Mutating an antibody Fv against an acyl-CoA thioesterase

The target is an acyl-CoA thioesterase from the PVC group: MEKADTVRFDNYKVIKPEDLNHYGYLFGGKLLQWVDEFSWIAASIEFPNHSFVTLEMDKVEFRRSVRQGAILQFAIEKIYQGRASVKYQVKVFVKNDPAENHHEIFRTNVTFVSVDSNQKIRPIFTH

The starting Fv, numbered sequentially along its heavy (H:) and light (L:) chains, is: VH: QVQLVQSGAEVKKPGASVKVSCKAFGYTFTDHEIHWVRQAPGQGLEWVGWIYPGSGKTNYAQKFQGRVTMTRDTSISTAYMELSRLRSDDTAVYYCARSPKKSLYFDIWGQGTMVTVSS VL: DIQMTQSPSSVSASVGDRVTIACRASESVLIFLNWYQQRPGKAPQLLIYAASDLGSGVPSRFSGSGSGTDFTLTINSLQPEDFATYYCQQVNLDPLTFGGGTKLEIK

Folding the sequences together gives this model.
């Protein structure tokens, strides 16, 4: 496994009423959308002359409820780079609850593949 | 026409070194990776490493790290692979192959260079 | 390193037969899997890249499928010139690794 220089990226979201399910907690689908989006942004910033599509996301478990007004930190780090793929680990923390500060509430890995304008896979050029 | 032409067969004694050349024709030598692959008699293919002629950057399989050196001379469009401290199990045909910049495959292969290591 | 396991190691078949060769990776290589044909005494030649895309000039009787860890090369109507050894190659990560090969013998 070839490991490139580490890039760390943080994104934040405040949980608003439109993000909630009928029980008043964050929709799991919204969390996954932000996980994918923020990791794609990290890939696009690290490799600015490349286009990426999401190939896979690892195990997903929604074990914790998140309420309106929570501020989530999405901490993103590249953990793997192949010849035409990159994988980012995404950890999510609640930042504005003193009882839960620095608690990781979610973690997954997202894999992207590099594509051209026709969605054909192409190498990530590093030379 | 695009082709890779390799140097001739070599017979070496254990402990010696061998340097195989791979001359590129018909394309911009500095734009594409050159990979080296070997094949022992009756055996499968084994990747040795690559060089990018544009920068001279290399990557070697761990098995060969410390014994293999890949270089190039861009003025004559030629890549080289040198393998040192030869052993009898280094006896193989050594191929160079081009990996195009925008592709993930070896599209052009050299004809192979037989390296025989015997006492 | 990603190990590539091919099966069978050899196969005998008649002209006109359908032959299937399997390749398994020790970890996911996504679709970054190539197939090469090597005729006796010759350098390998590209058949399939990106798991399923035909190389230039490769006859349509060859096809590839699979993703992740499990891949298949199929020859749909075996011809006399198909007598060769076939190798899969993963190109996801360095070191680029090959399967052990499958020798196809014509009965």

Every structure and outcome here is a computed prediction about the interface, and none is a laboratory measurement.

1. Problem: What do H:K102D and H:S103R, neighbours in CDR-H3, do to the starting design? Solution: The pair is expected to help, and becomes the running best. Both positions only graze the target, near its Pro123, before and after, while H:Lys101 loses contact with target Phe125. The new H:Arg103 approaches target Asp116, and H:Asp102 replaces a positive charge near target Arg122, so better charge matching is a plausible reason.

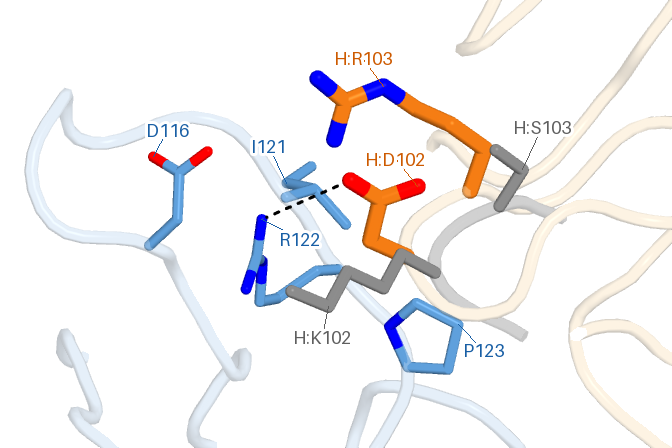
H:K102D and H:S103R, with old side chains gray, new ones orange, and target Asp116, Ile121, Arg122 and Pro123 blue. Dashes in these pictures mark polar contacts in a single prediction; some don't hold up in repeat predictions, and the text doesn't count them.

2. Problem: How does H:D102E fare alongside L:G55A in CDR-L2 and L:L93T in CDR-L3? Solution: No real change is expected, so the running best stays. The longer H:Glu102 forms a salt bridge with target Arg122, but L:Thr93 gives up the leucine's contact with target Gly82. Neither residue at L:55 engages the target. The gain and loss may cancel.

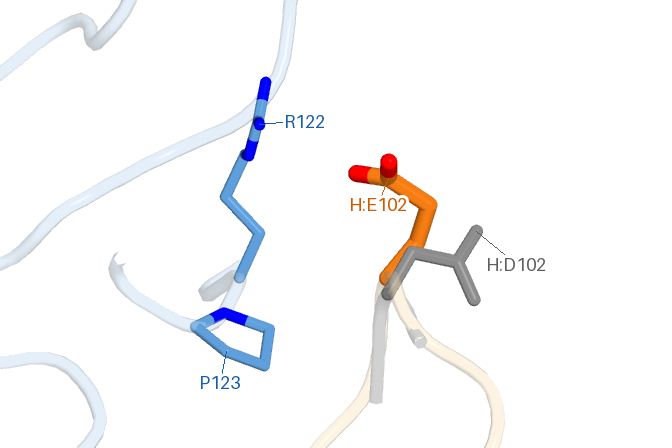
H:D102E beside target Arg122 and Pro123.

3. Problem: What follows from L:F32Y in CDR-L1 with L:N92Y and L:D94E in CDR-L3? Solution: This mutant is expected to hurt greatly and is dropped. In the running best, L:Phe32 lies against target Ala84, Ser85, Val113 and Ile121, L:Asn92 hydrogen-bonds to target Ser85 and the Arg83 backbone, and L:Asp94 pairs with that arginine's charge. The mutant cannot be placed reliably on the target, so its contacts offer no explanation.

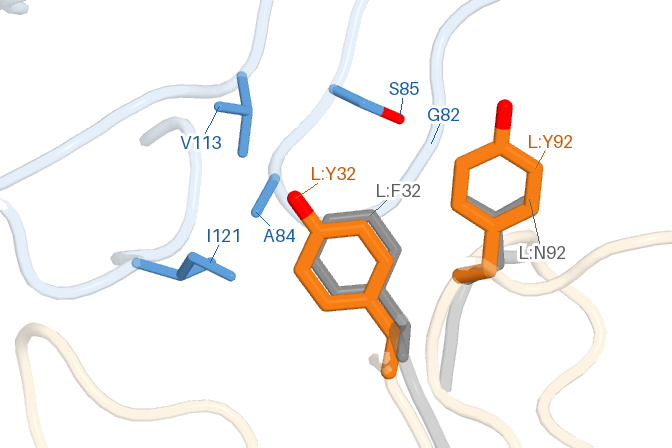
L:F32Y and L:N92Y among target Gly82, Ala84, Ser85, Val113 and Ile121.

4. Problem: What about L:N92E alone? Solution: It is expected to make little difference and is not kept. Glutamate preserves the hydrogen bonds to target Ser85 and the Arg83 backbone, and also rests against target Tyr80 and hydrogen-bonds to it. Perhaps offsetting this, L:Phe32 loses touch with target Ser85, and L:Leu96 with target Arg83.

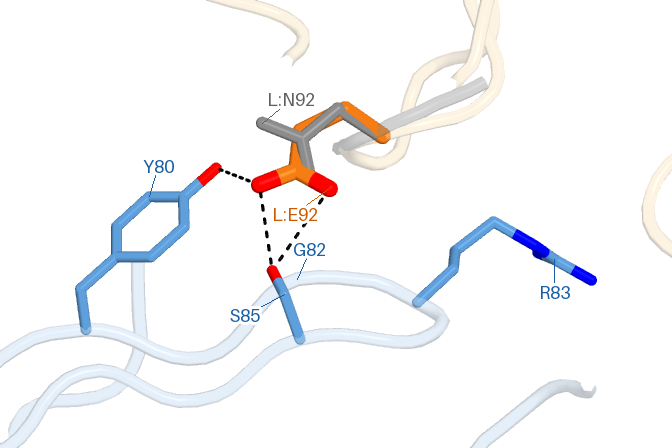
L:N92E with target Tyr80, Gly82, Arg83 and Ser85.

5. Problem: What if L:N92E comes with H:S99E in CDR-H3 and L:P95H in CDR-L3? Solution: Together they are expected to help, and all three are carried forward. H:Glu99 forms a salt bridge with target Arg83 where serine has no lasting contact. L:Glu92 again engages target Tyr80, and L:95 stays off the target. Since L:N92E alone is neutral, the new bridge is a likely contributor, though no mutant isolates it.

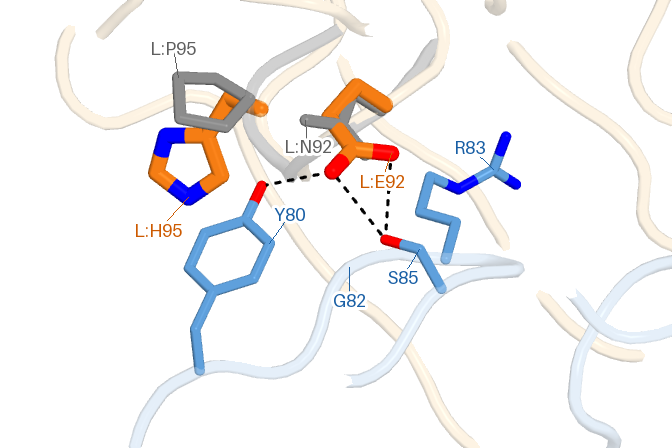
L:N92E and L:P95H, shown with target Tyr80, Gly82, Arg83 and Ser85.

6. Problem: Where do H:Y52T in CDR-H2, H:D102Y and the CDR-L3 mutation L:V91E lead? Solution: They are expected to hurt, and the running best stands. H:Tyr102 settles against target Arg122 and Phe125, and L:Glu91 adds a salt bridge to target Arg83. However, the small H:Thr52 loses the tyrosine's contacts with target Phe125 and His127, while H:Glu33 and H:Trp50 also release that histidine. These losses may outweigh the gains.

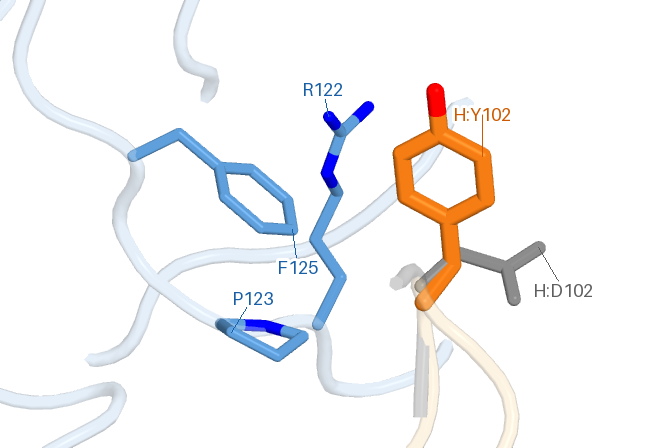
H:D102Y beside target Arg122, Pro123 and Phe125.

7. Problem: How does the design respond to H:Y52W with H:E99F? Solution: The prediction is about level, and neither is kept. Tryptophan covers target Phe125 and His127 as tyrosine does. H:Phe99 trades the salt bridge for packing against target Arg83, whose flat charged group can suit an aromatic ring. In this pairing, at least, an acid at H:99 seems replaceable.

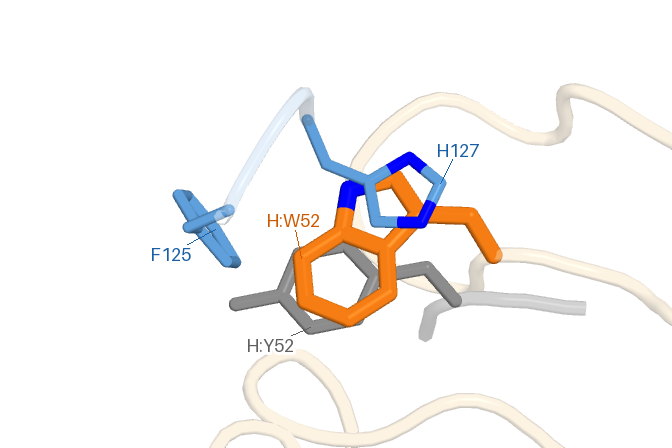
H:Y52W with target Phe125 and His127.

8. Problem: What happens when H:Y52T is paired with L:F32W? Solution: The pair is expected to hurt badly and is set aside. H:Thr52 keeps contact with target His127 but not Phe125, and H:Glu33 and H:Trp50 again lose the histidine. L:Trp32 retains target Ala84 and Ile121 but misses Val113, suggesting that its larger ring fits poorly. Either mutation could be responsible.

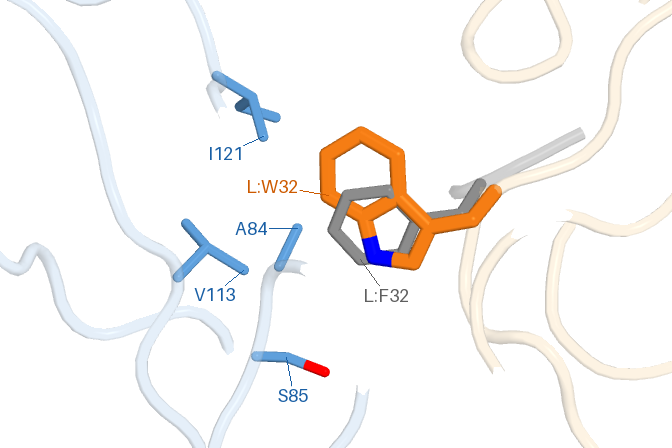
L:F32W among target Ala84, Ser85, Val113 and Ile121.

9. Problem: And L:F32M by itself? Solution: This mutation is expected to help, and joins the running best. Methionine meets the same target residues as phenylalanine: Ala84, Val113 and Ile121. Its flexible chain may follow this hydrophobic patch better than a rigid ring does. A salt bridge also appears between L:Asp53 and target Lys120.

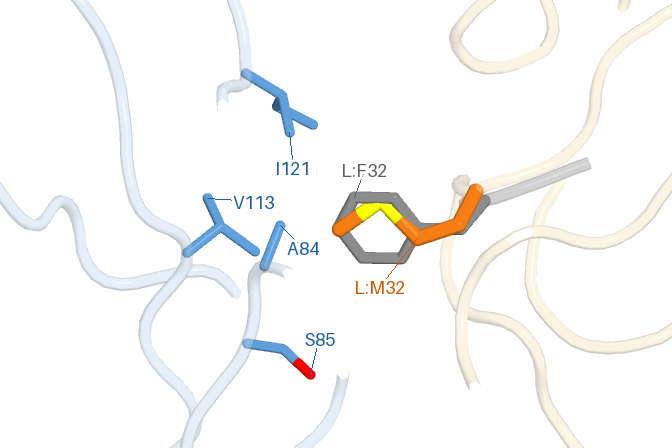
L:F32M among target Ala84, Ser85, Val113 and Ile121.

10. Problem: What comes of L:L30G in CDR-L1 with L:L96F in CDR-L3? Solution: They are expected to hurt severely, so neither stays. Glycine loses most of the leucine's contact with target Leu55, whereas L:Phe96 still lies against target Arg83. Lost hydrophobic contact and a looser loop are plausible causes, although the added bulk at L:96 may also matter.

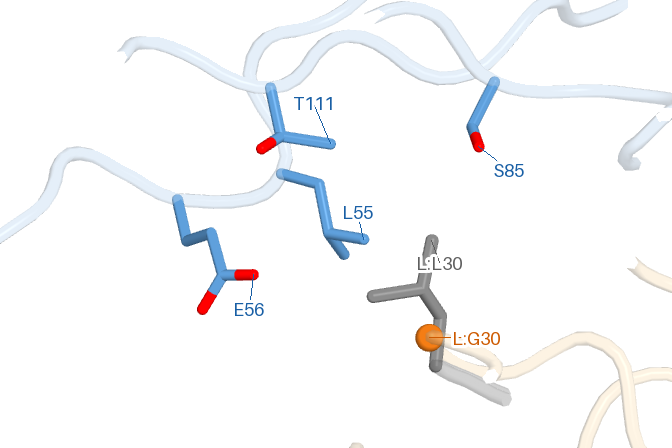
L:L30G near target Leu55, Glu56, Ser85 and Thr111.

11. Problem: How does L:L30V fare with the framework mutation L:Y49T? Solution: Expected to help, this mutant becomes the running best. L:Val30 touches target Ser85 as well as Leu55, and L:Ile31 now reaches that leucine too. L:Thr49 loses a faint contact with target Lys120. The salt bridges from L:Asp53 to target Lys120 and H:Glu33 to target Arg83 disappear. A closer CDR-L1 fit may outweigh these losses, but the two mutations are not tested apart.

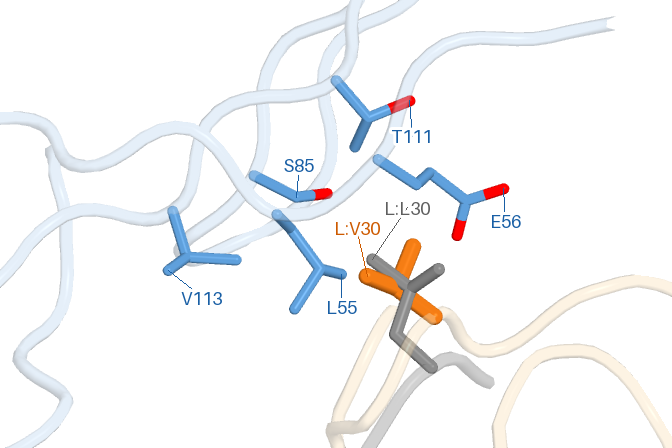
L:L30V near target Leu55, Glu56, Ser85, Thr111 and Val113.

12. Problem: What is the effect of H:E33Q in CDR-H1 with H:E99K? Solution: It is expected to hurt greatly, and the mutant is discarded. In the running best, H:Glu33 hydrogen-bonds to target His127 and H:Glu99 pairs with target Arg83. No dependable arrangement emerges for the mutant. Repulsion between the lysine and that arginine is therefore only a chemical guess.

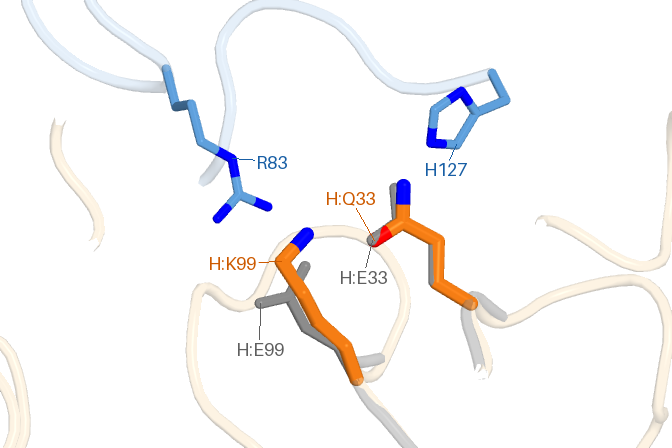
H:E33Q and H:E99K laid onto the earlier design's pose, with target Arg83 and His127.

13. Problem: What does the charge reversal L:E92R do? Solution: On its own it is expected to hurt sharply, so glutamate stays. The backbone hydrogen bond to target Arg83 survives, but those to target Tyr80 and Ser85 vanish, and the arginine sits near the positive target Lys87. Lost bonds and repulsion probably both contribute.

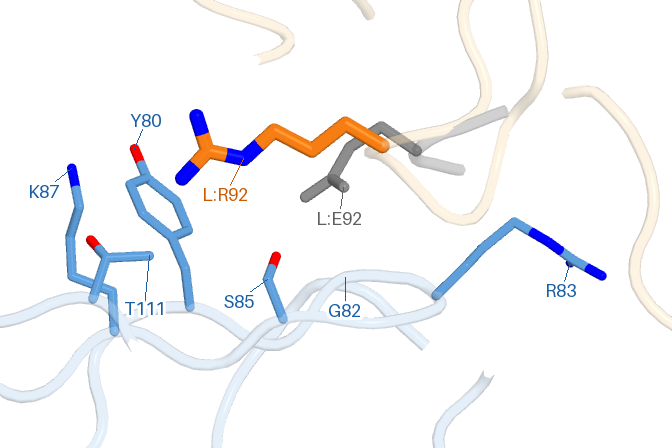
L:E92R with target Tyr80, Arg83, Ser85 and Lys87.

14. Problem: What about L:E92H together with H:E33Y? Solution: These are expected to hurt and are not adopted. L:His92 keeps its hydrogen bonds to target Tyr80 and the Arg83 backbone but loses Ser85. H:Tyr33 gives up target His127 and only brushes Phe125. Either missing hydrogen bond could explain the decline.

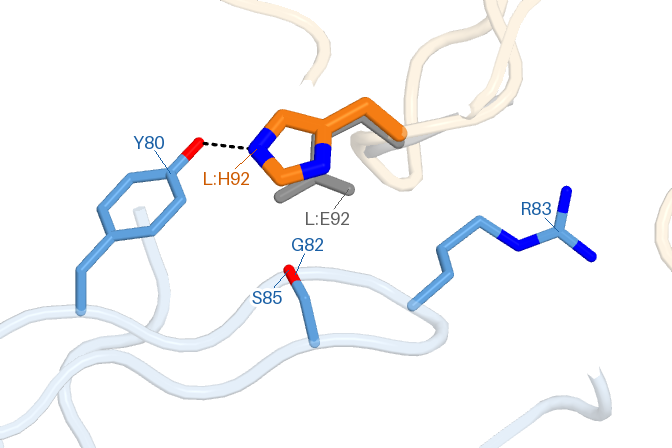
L:E92H with target Tyr80, Gly82, Arg83 and Ser85.

15. Problem: How does the reversion L:V30L do alongside L:M32D? Solution: The combination is expected to hurt, leaving the running best unchanged. L:Leu30 keeps target Leu55 but loses Ser85. L:Asp32 leaves target Val113 and scarcely reaches Ala84 and Ile121. A short, charged side chain probably suits this hydrophobic patch poorly, though the reversion may share the blame.

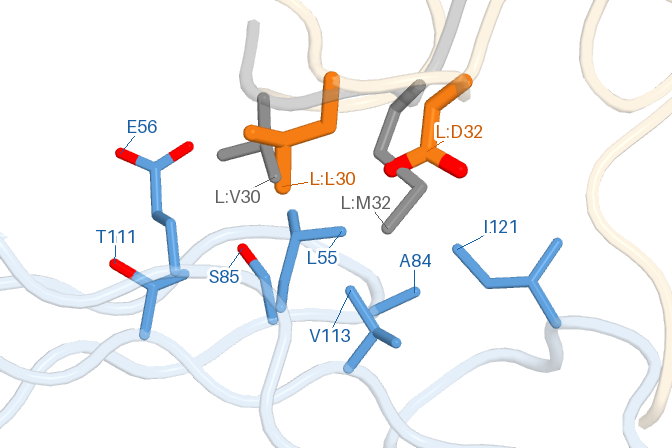
L:V30L and L:M32D with target Leu55, Ala84, Ser85, Val113 and Ile121.

16. Problem: What results from H:L104F in CDR-H3 and L:S28K in CDR-L1? Solution: They are expected to hurt a great deal and are dropped. H:Phe104 adds target Ile121 and Arg122 to the leucine's partners, Arg83 and Pro123. L:Lys28, replacing a serine that skims target Tyr80, pairs with target Glu56 but approaches Lys87. Meanwhile L:Val30 loses target Ser85 and L:Ile31 loses target Leu55. Repulsion or a disturbed CDR-L1 may outweigh the new contacts.

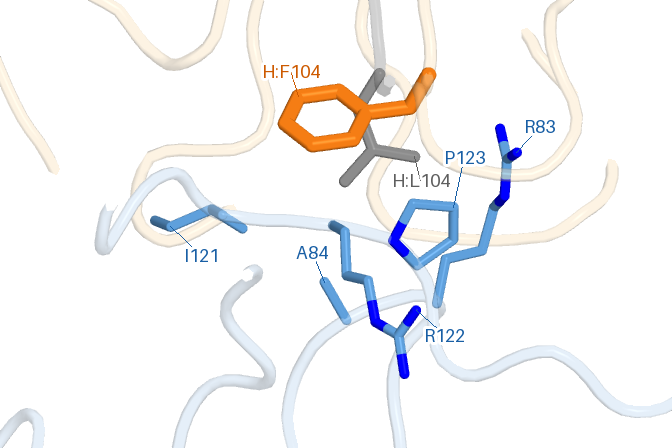
H:L104F among target Arg83, Ala84, Ile121, Arg122 and Pro123.

17. Problem: What if L:M32F restores the original ring? Solution: This is expected to hurt greatly, so methionine remains. Phenylalanine keeps target Ala84, Val113 and Ile121 and adds Ser85, but L:Val30 loses that serine and L:Ile31 loses target Ile121. The ring may displace its neighbours, although contacts are also gained elsewhere and the size of the drop is not fully explained.

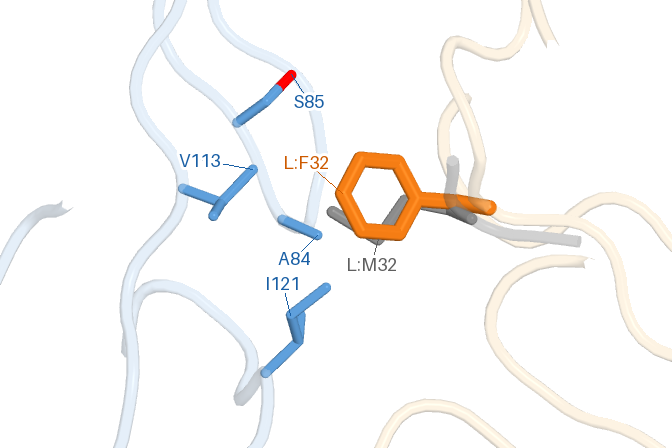
L:M32F among target Ala84, Ser85, Val113 and Ile121.

The best design overall is mutant 11, predicted to be far better than the start, with a confidently modelled interface. It carries H:S99E, H:K102D, H:S103R, L:L30V, L:F32M, L:Y49T, L:N92E and L:P95H.

Its sequence is: VH: QVQLVQSGAEVKKPGASVKVSCKAFGYTFTDHEIHWVRQAPGQGLEWVGWIYPGSGKTNYAQKFQGRVTMTRDTSISTAYMELSRLRSDDTAVYYCAREPKDRLYFDIWGQGTMVTVSS VL: DIQMTQSPSSVSASVGDRVTIACRASESVVIMLNWYQQRPGKAPQLLITAASDLGSGVPSRFSGSGSGTDFTLTINSLQPEDFATYYCQQVELDHLTFGGGTKLEIK

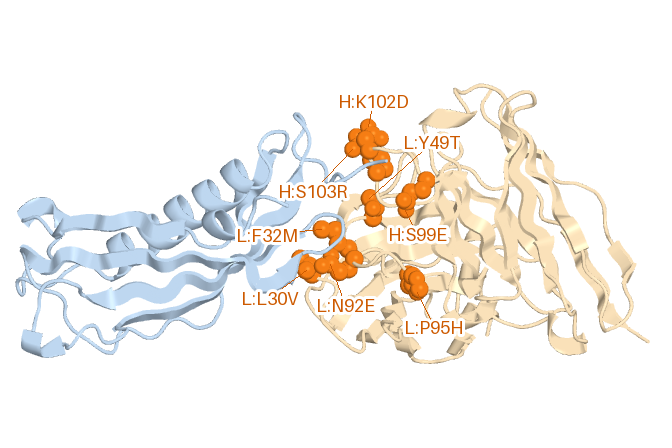
The whole final complex, with the target pale blue, the binder pale orange and side chains that differ from the start as orange spheres.

What does this target want from a binder? The predictions favor hydrophobic CDR-L1 side chains of moderate size: L:Val30 and L:Ile31 against target Leu55, and L:Met32 against target Ala84, Val113 and Ile121. Methionine has the clearest support, outranking phenylalanine in two backgrounds. At L:92 they favor a side chain that hydrogen-bonds to target Ser85, as asparagine and glutamate both do.

On the heavy chain, they favor H:Glu33, H:Trp50 and an aromatic H:52 around target His127, with H:Leu104 against target Arg83 and Pro123. Opposite charges complete the interface, H:Glu99 with target Arg83 and H:Arg103 with target Asp116, though neither is tested alone.

The predictions disfavor arginine at L:92, near target Lys87, and a ring at L:32. On the weaker evidence of combined mutations, they also disfavor glycine at L:30, aspartate at L:32, threonine at H:52, lysine at H:99 or L:28, phenylalanine at H:104 and replacing H:Glu33. Extra contacts alone do not ensure a better prediction, especially when neighbouring residues lose theirs.